Student: How does a binder grip a site made mostly of loops, where lysines and arginines sit beside a nonpolar stretch of alanine, proline and valine? The target is the bacterial UPF0235 protein C0V76_06390, and the binder is a helical minibinder of 68 residues.

The target sequence: MADLPVAVRRQPDGAFTLSLHVQPGAKRTAFAGLHGEALKVRLAAPPVEGKANACLQTFFAEALGLPKRAVTLLSGETSRQKVLRIEGADESALLRLLSEN

The starting design: MDYERVGRVLEENLEWFLKNFPKYFKDFLEDMERKGIKDPREFRRHLESFLEDMFQGFLDDLIEDIEQ

Modelled complex:
Amino acid sequence: MADLPVAVRRQPDGAFTLSLHVQPGAKRTAFAGLHGEALKVRLAAPPVEGKANACLQTFFAEALGLPKRAVTLLSGETSRQKVLRIEGADESALLRLLSEN
Amino acid sequence: MDYERVGRVLEENLEWFLKNFPKYFKDFLEDMERKGIKDPREFRRHLESFLEDMFQGFLDDLIEDIEQ
């Protein structure tokens, strides 16, 4: 079993949480290394609260083959520092997504 | 650094930014209206934050393109 990055935490119910630093206003949505202990994500979305959060949700749901409701924002509605909860993801698939970008 | 190449990369990134900025700004204004922002000084604070994010995104894209 591969070690989880510090930004990723396994939850008791089998879900994962991801600590993210989000930078909207980008041309493409992509991972951009670390920002502190958080995973930096550039978003192809305007820096407008609802638009950025929706883009983030869609990106992870599509990349992991999950329904949008399986990806929820736990904190950071109005902050660049966000925590996502992801239900139903395969751990290996999640780790591959994070390492391939 | 090869500054002729940097100049071309900058032009491409600026072209994208100028093409897309009006769309993003429209979304920002609609958000301000939804939130009921009426005070110009409060609007200014939101605008500063919006512009900072747009410029930081532009810079991140530019630097990544230069590094490639």

Tutor: It has to offset the cost of pulling charged groups out of water while fitting the nonpolar surface. Every structure here is computed rather than measured, as is every verdict on whether binding rises, falls or holds. Each round applies mutations to the working design, the best so far, and is compared with it.

Student: What's the predicted binding outcome of Phe28Tyr in the binder's first helix?

Tutor: A reduction. Either ring only grazes the target's Val48, so the contacts don't explain it. The added hydroxyl may be awkward to accommodate.

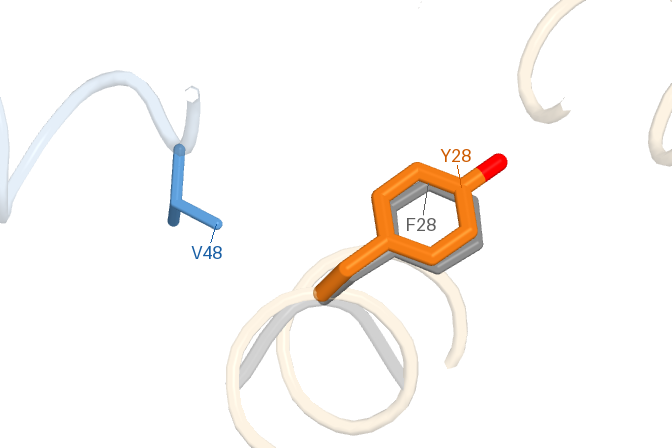
Phe28Tyr beside the target's Val48, with the old side chain gray, the new one orange and target residues blue. In every panel, a dashed line is a polar contact in that particular model; the text goes by what most predictions agree on, which may be fewer bonds.

Student: Would a variant with Phe50Asn and Gly57Ser, in the second helix, be expected to bind less well than the working design?

Tutor: No, about as well. Asn50 trades the ring's packing against the target's Pro47 for a hydrogen bond to its backbone. Where glycine made glancing contact, Ser57 hydrogen-bonds to the target's Gln23 and Pro24 backbone and rests on Gly25 and Ala26. A gain and a loss might be cancelling. Neither mutation is kept.

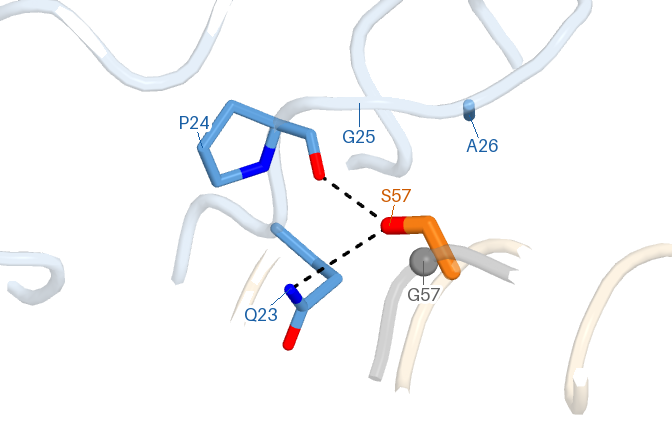
Gly57Ser with the target's Gln23, Pro24, Gly25 and Ala26.

Student: Do Trp16Phe and Phe50Glu together help or hurt in the predictions?

Tutor: They hurt badly. Trp16 normally lies against the target's Ala26 and Lys27, and Phe50 against Pro47, but this variant cannot be placed reliably on the target. Shrinking one ring and replacing the other with a charge could weaken both patches, though I can't divide the blame.

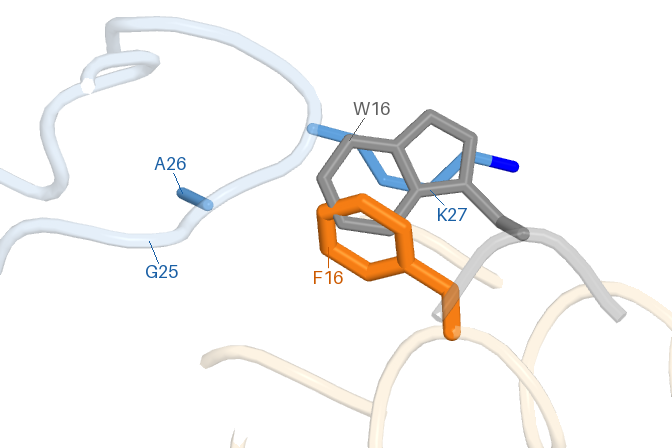
Trp16Phe with the target's Gly25, Ala26 and Lys27.

Student: Is binding modelled as tighter or looser after Tyr24Thr and Asp31Pro?

Tutor: Much looser, again without a trustworthy bound arrangement. In the working design, Tyr24 covers the target's Ala45 and Pro46, and Asp31 touches Val48. Threonine has far less reach than tyrosine, and proline interrupts a helix's backbone hydrogen bonds, so either could be responsible.

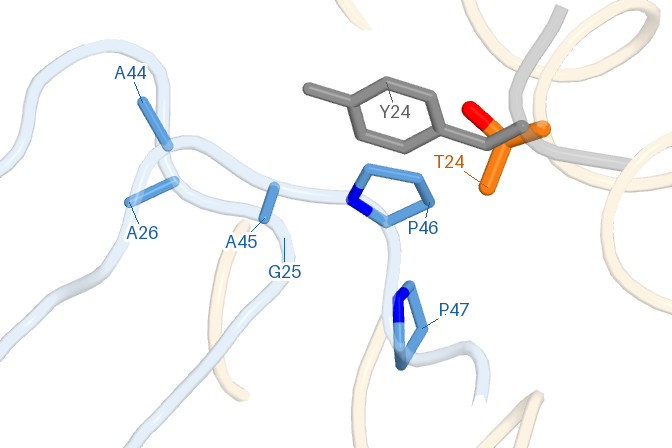
Tyr24Thr with the target's Gly25, Ala26 and Ala44 through Pro47.

Student: What outcome is computed for Gly57Ala alone?

Tutor: An improvement. Glycine only skims the target's Gln23, Pro24 and Gly25, whereas alanine settles against Gly25. The binder's Asp60 also gains a hydrogen bond to Arg42 involving backbone. The methyl probably fills a small gap, and alanine favors a helix more than glycine does. Ala57 joins the working design.

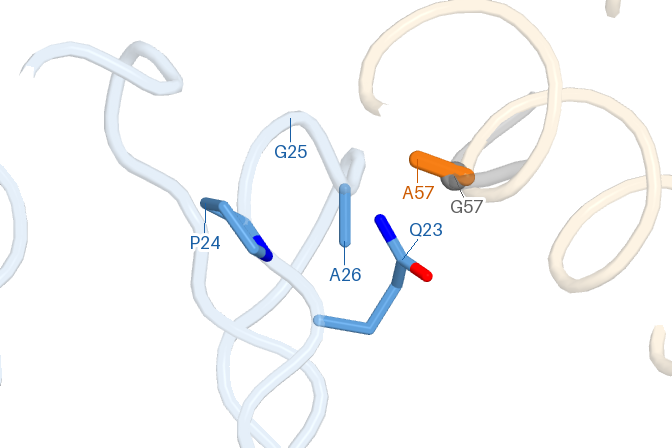
Gly57Ala with the target's Gln23, Pro24, Gly25 and Ala26.

Student: Would the Lys19Glu variant be predicted to bind less well?

Tutor: No, about as well. Neither side chain at this first-helix position keeps contact with the target, which is presumably why reversing the charge matters so little. Lys19 stays.

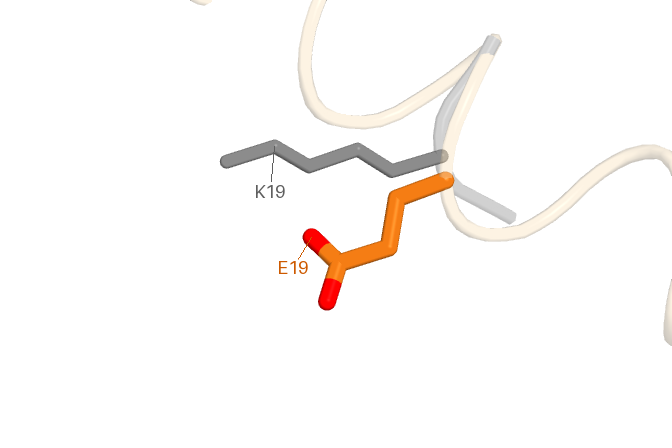
Lys19Glu, with no target residue near enough to be drawn.

Student: Should we expect Asp27Ala with Arg34Lys to help or hurt?

Tutor: Neither. The binder's Ala27 sits against the target's Pro46 and Lys51 as the aspartate does, and position 34 has no lasting contact either way. Ala57 picks up a contact with Gln23. The acid at 27 seems dispensable in this pairing, but the mutations aren't adopted.

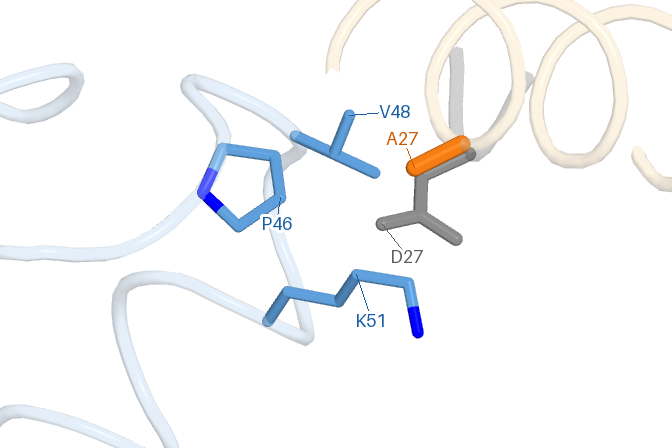
Asp27Ala with the target's Pro46, Val48 and Lys51.

Student: Tighter or looser predicted binding after Asp61Ala?

Tutor: Looser. The binder's Asp61, on the second helix, lies against the target's Ala26 and Lys27 and hydrogen-bonds to the Lys27 backbone. Alanine hardly reaches Lys27. The binder also loses Asp60's backbone hydrogen bond with Arg42 and Asp65's salt bridge with Arg28, suggesting that Asp61 steadies its neighbors too.

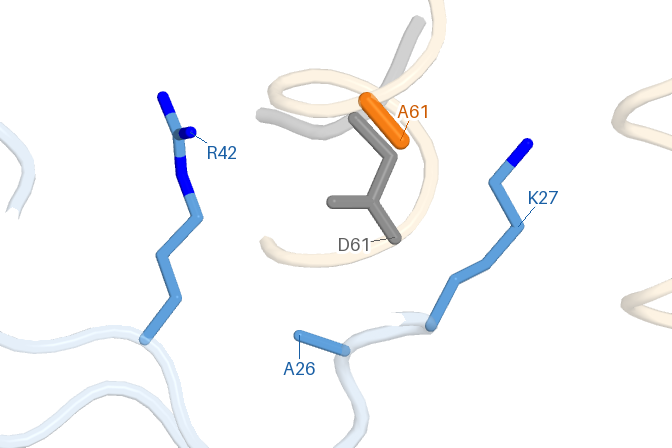
Asp61Ala with the target's Ala26, Lys27 and Arg42.

Student: What do the predictions make of Glu52Leu with Asp61Asn?

Tutor: A reduction. Asn61 preserves the aspartate's contacts and adds hydrogen bonds to the target's Gly25 backbone and Arg42. But Leu52 loses glutamate's faint touch on Arg80, the binder's Asp53 loses contacts with Gln23 and Pro24, and Asp60 loses its backbone hydrogen bond with Arg42. Extra hydrogen bonds may not replace negative charge at so basic a site, though both mutations remove an acid.

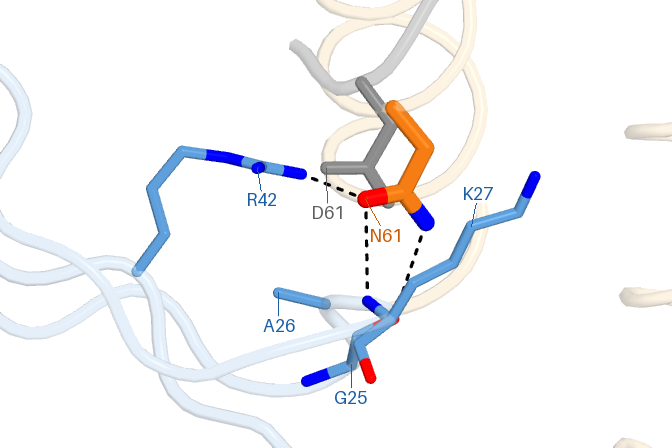
Asp61Asn with the target's Gly25, Ala26, Lys27 and Arg42.

Student: Would a variant carrying Leu59Tyr and Asp60Glu be modelled as binding less well?

Tutor: No, it would bind better. Glu60 keeps the salt bridge to the target's Lys40 and lies against Arg42 in place of the earlier backbone hydrogen bond. The binder's Gln56 also comes to rest on Gln23. Position 59 has no sustained target contact before or after, so glutamate's longer reach is the tempting explanation, but tyrosine could contribute indirectly. Both are carried forward.

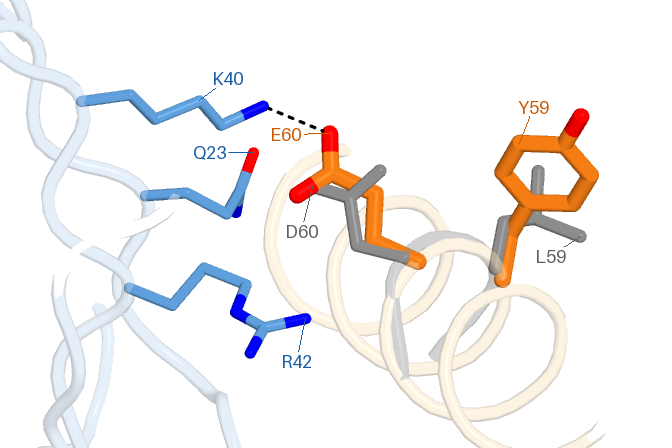
Asp60Glu and Leu59Tyr with the target's Gln23, Lys40 and Arg42.

Student: Is Trp16Asp predicted to help or hurt?

Tutor: It hurts. Aspartate makes a salt bridge with the target's Lys27, but gives up tryptophan's packing on Ala26 and Lys27. Lysine has a hydrocarbon stem as well as a charged tip, and covering that loop with a broad ring appears to be worth more here than pairing the charge.

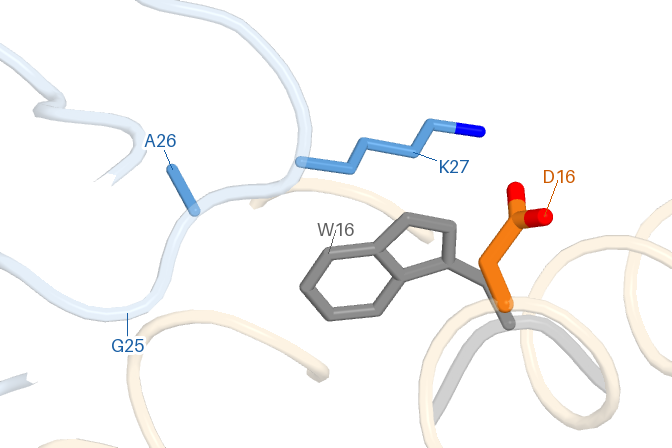
Trp16Asp with the target's Gly25, Ala26 and Lys27.

Student: Does Gly7Glu give tighter or looser computed binding?

Tutor: Neither, really. This position, early in the first helix, forms no persistent contact as glycine or glutamate. Simply adding negative charge away from the interface seems to achieve little, and Gly7 remains.

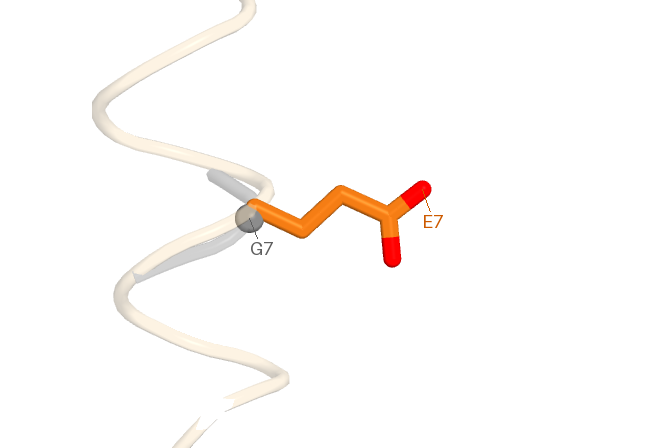
Gly7Glu, with no target residue within drawing range.

Student: What's the expected effect of Gln56Arg on binding?

Tutor: No meaningful shift. Arginine rests on the target's Gln23 as glutamine does, while bringing a positive charge near Arg80. Any repulsion seems mild, perhaps because the flexible tip can stay in water. We keep Gln56.

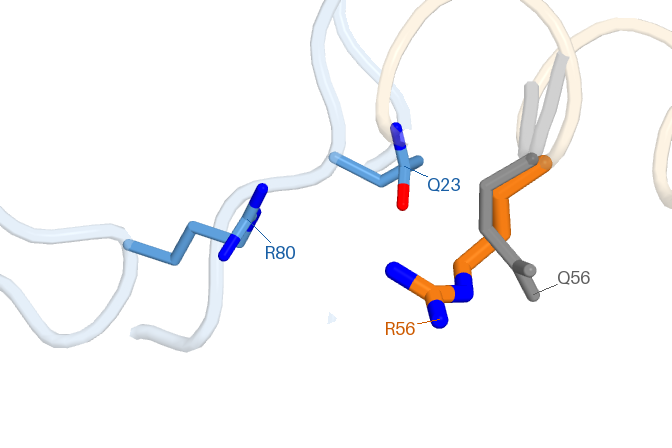
Gln56Arg with the target's Gln23 and Arg80.

Student: Would Glu52Gln leave the design binding less well, by prediction?

Tutor: No, about as well, and it isn't kept. Glutamine loses only a marginal contact with the target's Arg80. That points toward Asn61 as the trouble in the earlier pair, although glutamine doesn't tell us what leucine at 52 would do alone.

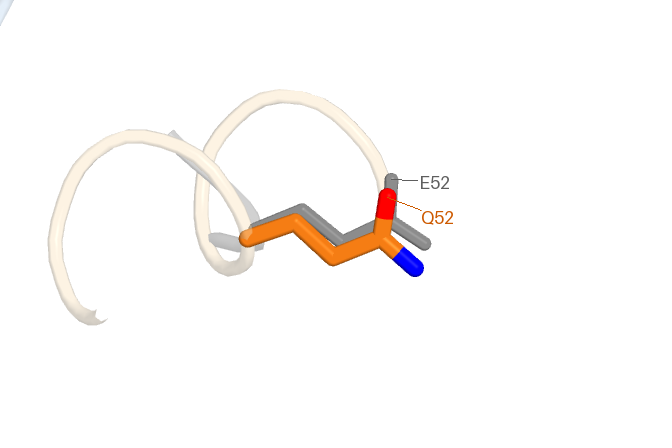
Glu52Gln, with no target residue close enough to show.

Student: Does Glu64Ile help or hurt modelled binding?

Tutor: It helps. Near the end of the second helix, Glu64 forms salt bridges with the target's Arg28 and Arg42, and isoleucine instead packs against Arg42. The binder's Glu60 now pairs with Arg42, and Ala57 gains a backbone hydrogen bond to it, though Asp61 loses touch with Ala26. Exposed salt bridges compete with water, so shielding the arginine while neighboring acids meet its charge may be the better bargain. Ile64 enters the working design.

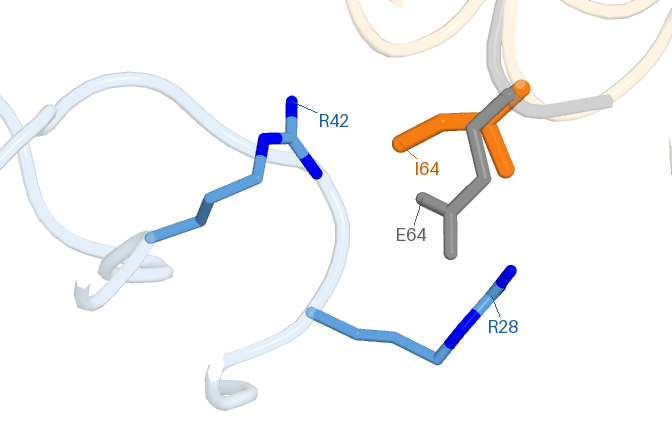
Glu64Ile with the target's Arg28 and Arg42.

Student: And after Asp61Met, is predicted binding tighter or looser?

Tutor: Looser. Methionine spreads across the target's Ala26, Lys27, Arg28 and Arg42, and the binder's Ala57 and Glu60 gain some packing. But it can supply neither aspartate's hydrogen bond to the Lys27 backbone nor its present salt bridge with Arg42, and Ala57's hydrogen bond goes too. Alanine, asparagine and methionine all lack the negative charge, which is plausibly what this position needs.

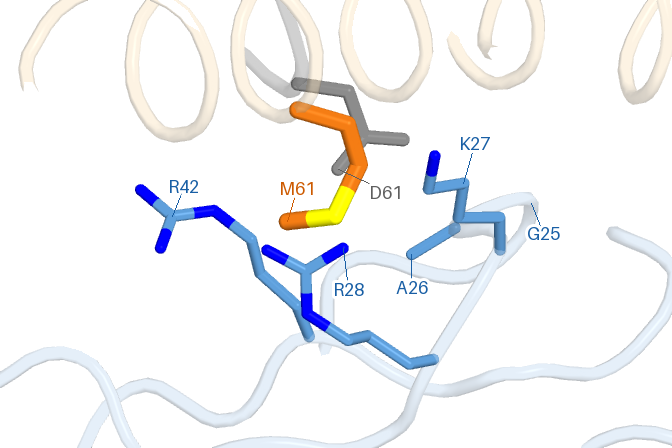
Asp61Met with the target's Gly25, Ala26, Lys27, Arg28 and Arg42.

Student: What binding outcome is predicted for Asn13Tyr?

Tutor: A large reduction. The binder's Asn13 hydrogen-bonds to the target's Lys27 from the first helix, whereas tyrosine only leans on it. The binder's Asp65 loses its salt bridge to that lysine and Ala57 its hydrogen bond with Arg42, and a salt bridge gained between the binder's Asp27 and the target's Lys51 doesn't compensate. The bulky ring may disrupt the polar arrangement around Lys27.

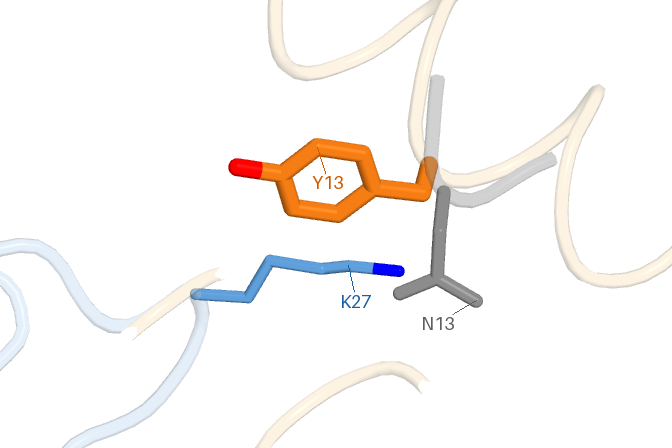
Asn13Tyr beside the target's Lys27.

Student: Would Ile64Glu with Asp65Trp be expected to bind less well than the working design?

Tutor: Yes, far less well. Glu64 recovers its salt bridges to the target's Arg28 and Arg42, but Ile64's packing goes, along with Glu60's pairing with Arg42 and Ala57's contacts with Gln23 and Arg42. Trp65 abandons the Lys27 salt bridge and finds no stable contact. Undoing the earlier gain at 64 likely explains part of the drop, and losing Asp65 may deepen it.

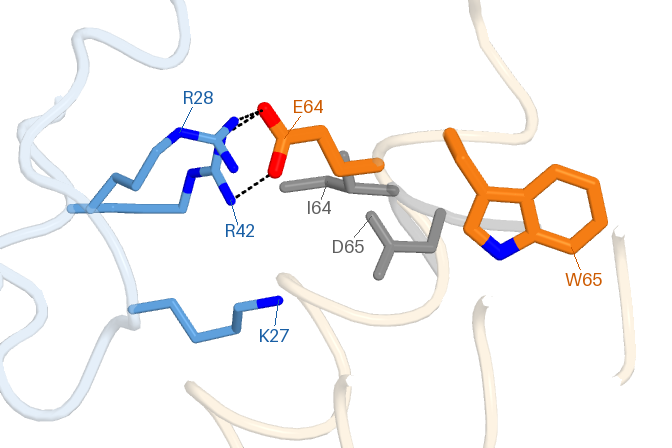
Ile64Glu and Asp65Trp with the target's Lys27, Arg28 and Arg42.

Student: Are Tyr24Phe and Glu60Lys computed to help or hurt?

Tutor: They hurt. Phe24 covers the target's Ala45 and Pro46 just as tyrosine does. Lys60, however, replaces salt bridges to Lys40 and Arg42 with a positive charge close to Lys40, and the binder's Asp53 and Ala57 lose contacts with Gln23. The charge reversal is the likelier cause, though it isn't tested alone.

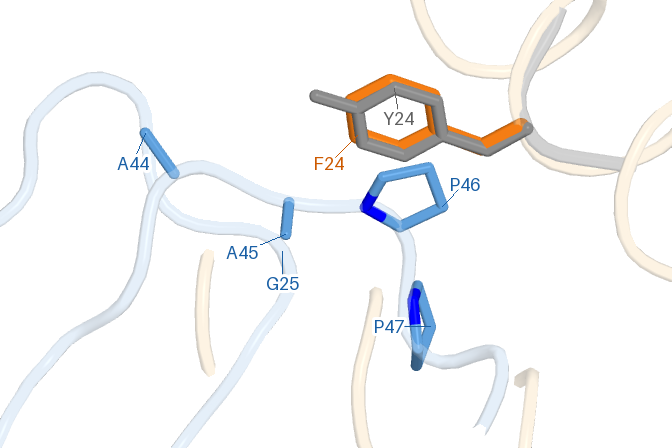
Tyr24Phe with the target's Gly25 and Ala44 through Pro47.

Student: Which design comes out best overall?

Tutor: The one carrying Gly57Ala, Leu59Tyr, Asp60Glu and Glu64Ile, all in the second helix. It is predicted to bind far better than the starting design, with a confidently modelled interface.

Its sequence is: MDYERVGRVLEENLEWFLKNFPKYFKDFLEDMERKGIKDPREFRRHLESFLEDMFQAFYEDLIIDIEQ

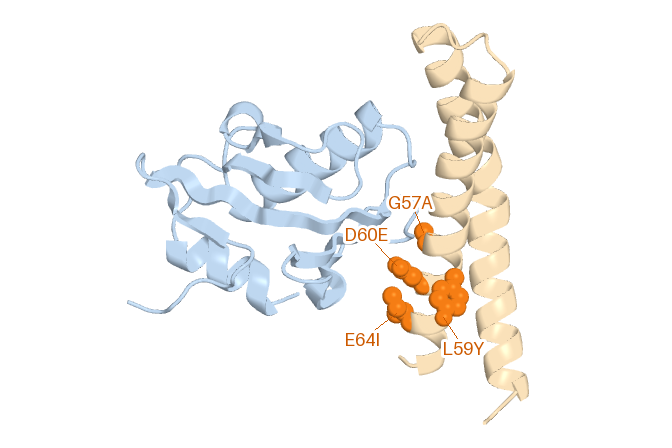
The final complex, with the target pale blue, the binder pale orange and side chains that differ from the start as orange spheres.

Student: So what does this target want from a binder?

Tutor: The predictions favor well-placed acids facing its basic residues: the binder's Glu60 at Lys40 and Arg42, Asp61 at Arg42 and the Lys27 backbone, and probably Asp65 at Lys27. Asp53 also pairs with Arg80, though it is never varied. Around those charges they favor a compact polar Asn13 and a broad Trp16 at the Lys27 loop, a small Ala57 against Gly25, and a hydrophobic Ile64 on Arg42.

The target's stretch from Ala45 to Pro47 is covered by the binder's Tyr24, Phe50 and Met54. Nonpolar packing looks appropriate there, although the rings are only changed in paired mutations, Met54 is untested, and the Asn50 variant holds level.

The predictions argue against removing the charge at binder position 61, putting tyrosine at 13 or 28, or swapping Trp16 for an acid. Less certainly, they discourage a positive charge at 60 and a proline within the first helix. Added acids at 7 and 19 bring no expected gain, so negative charge seems to pay only where it has a suitable partner.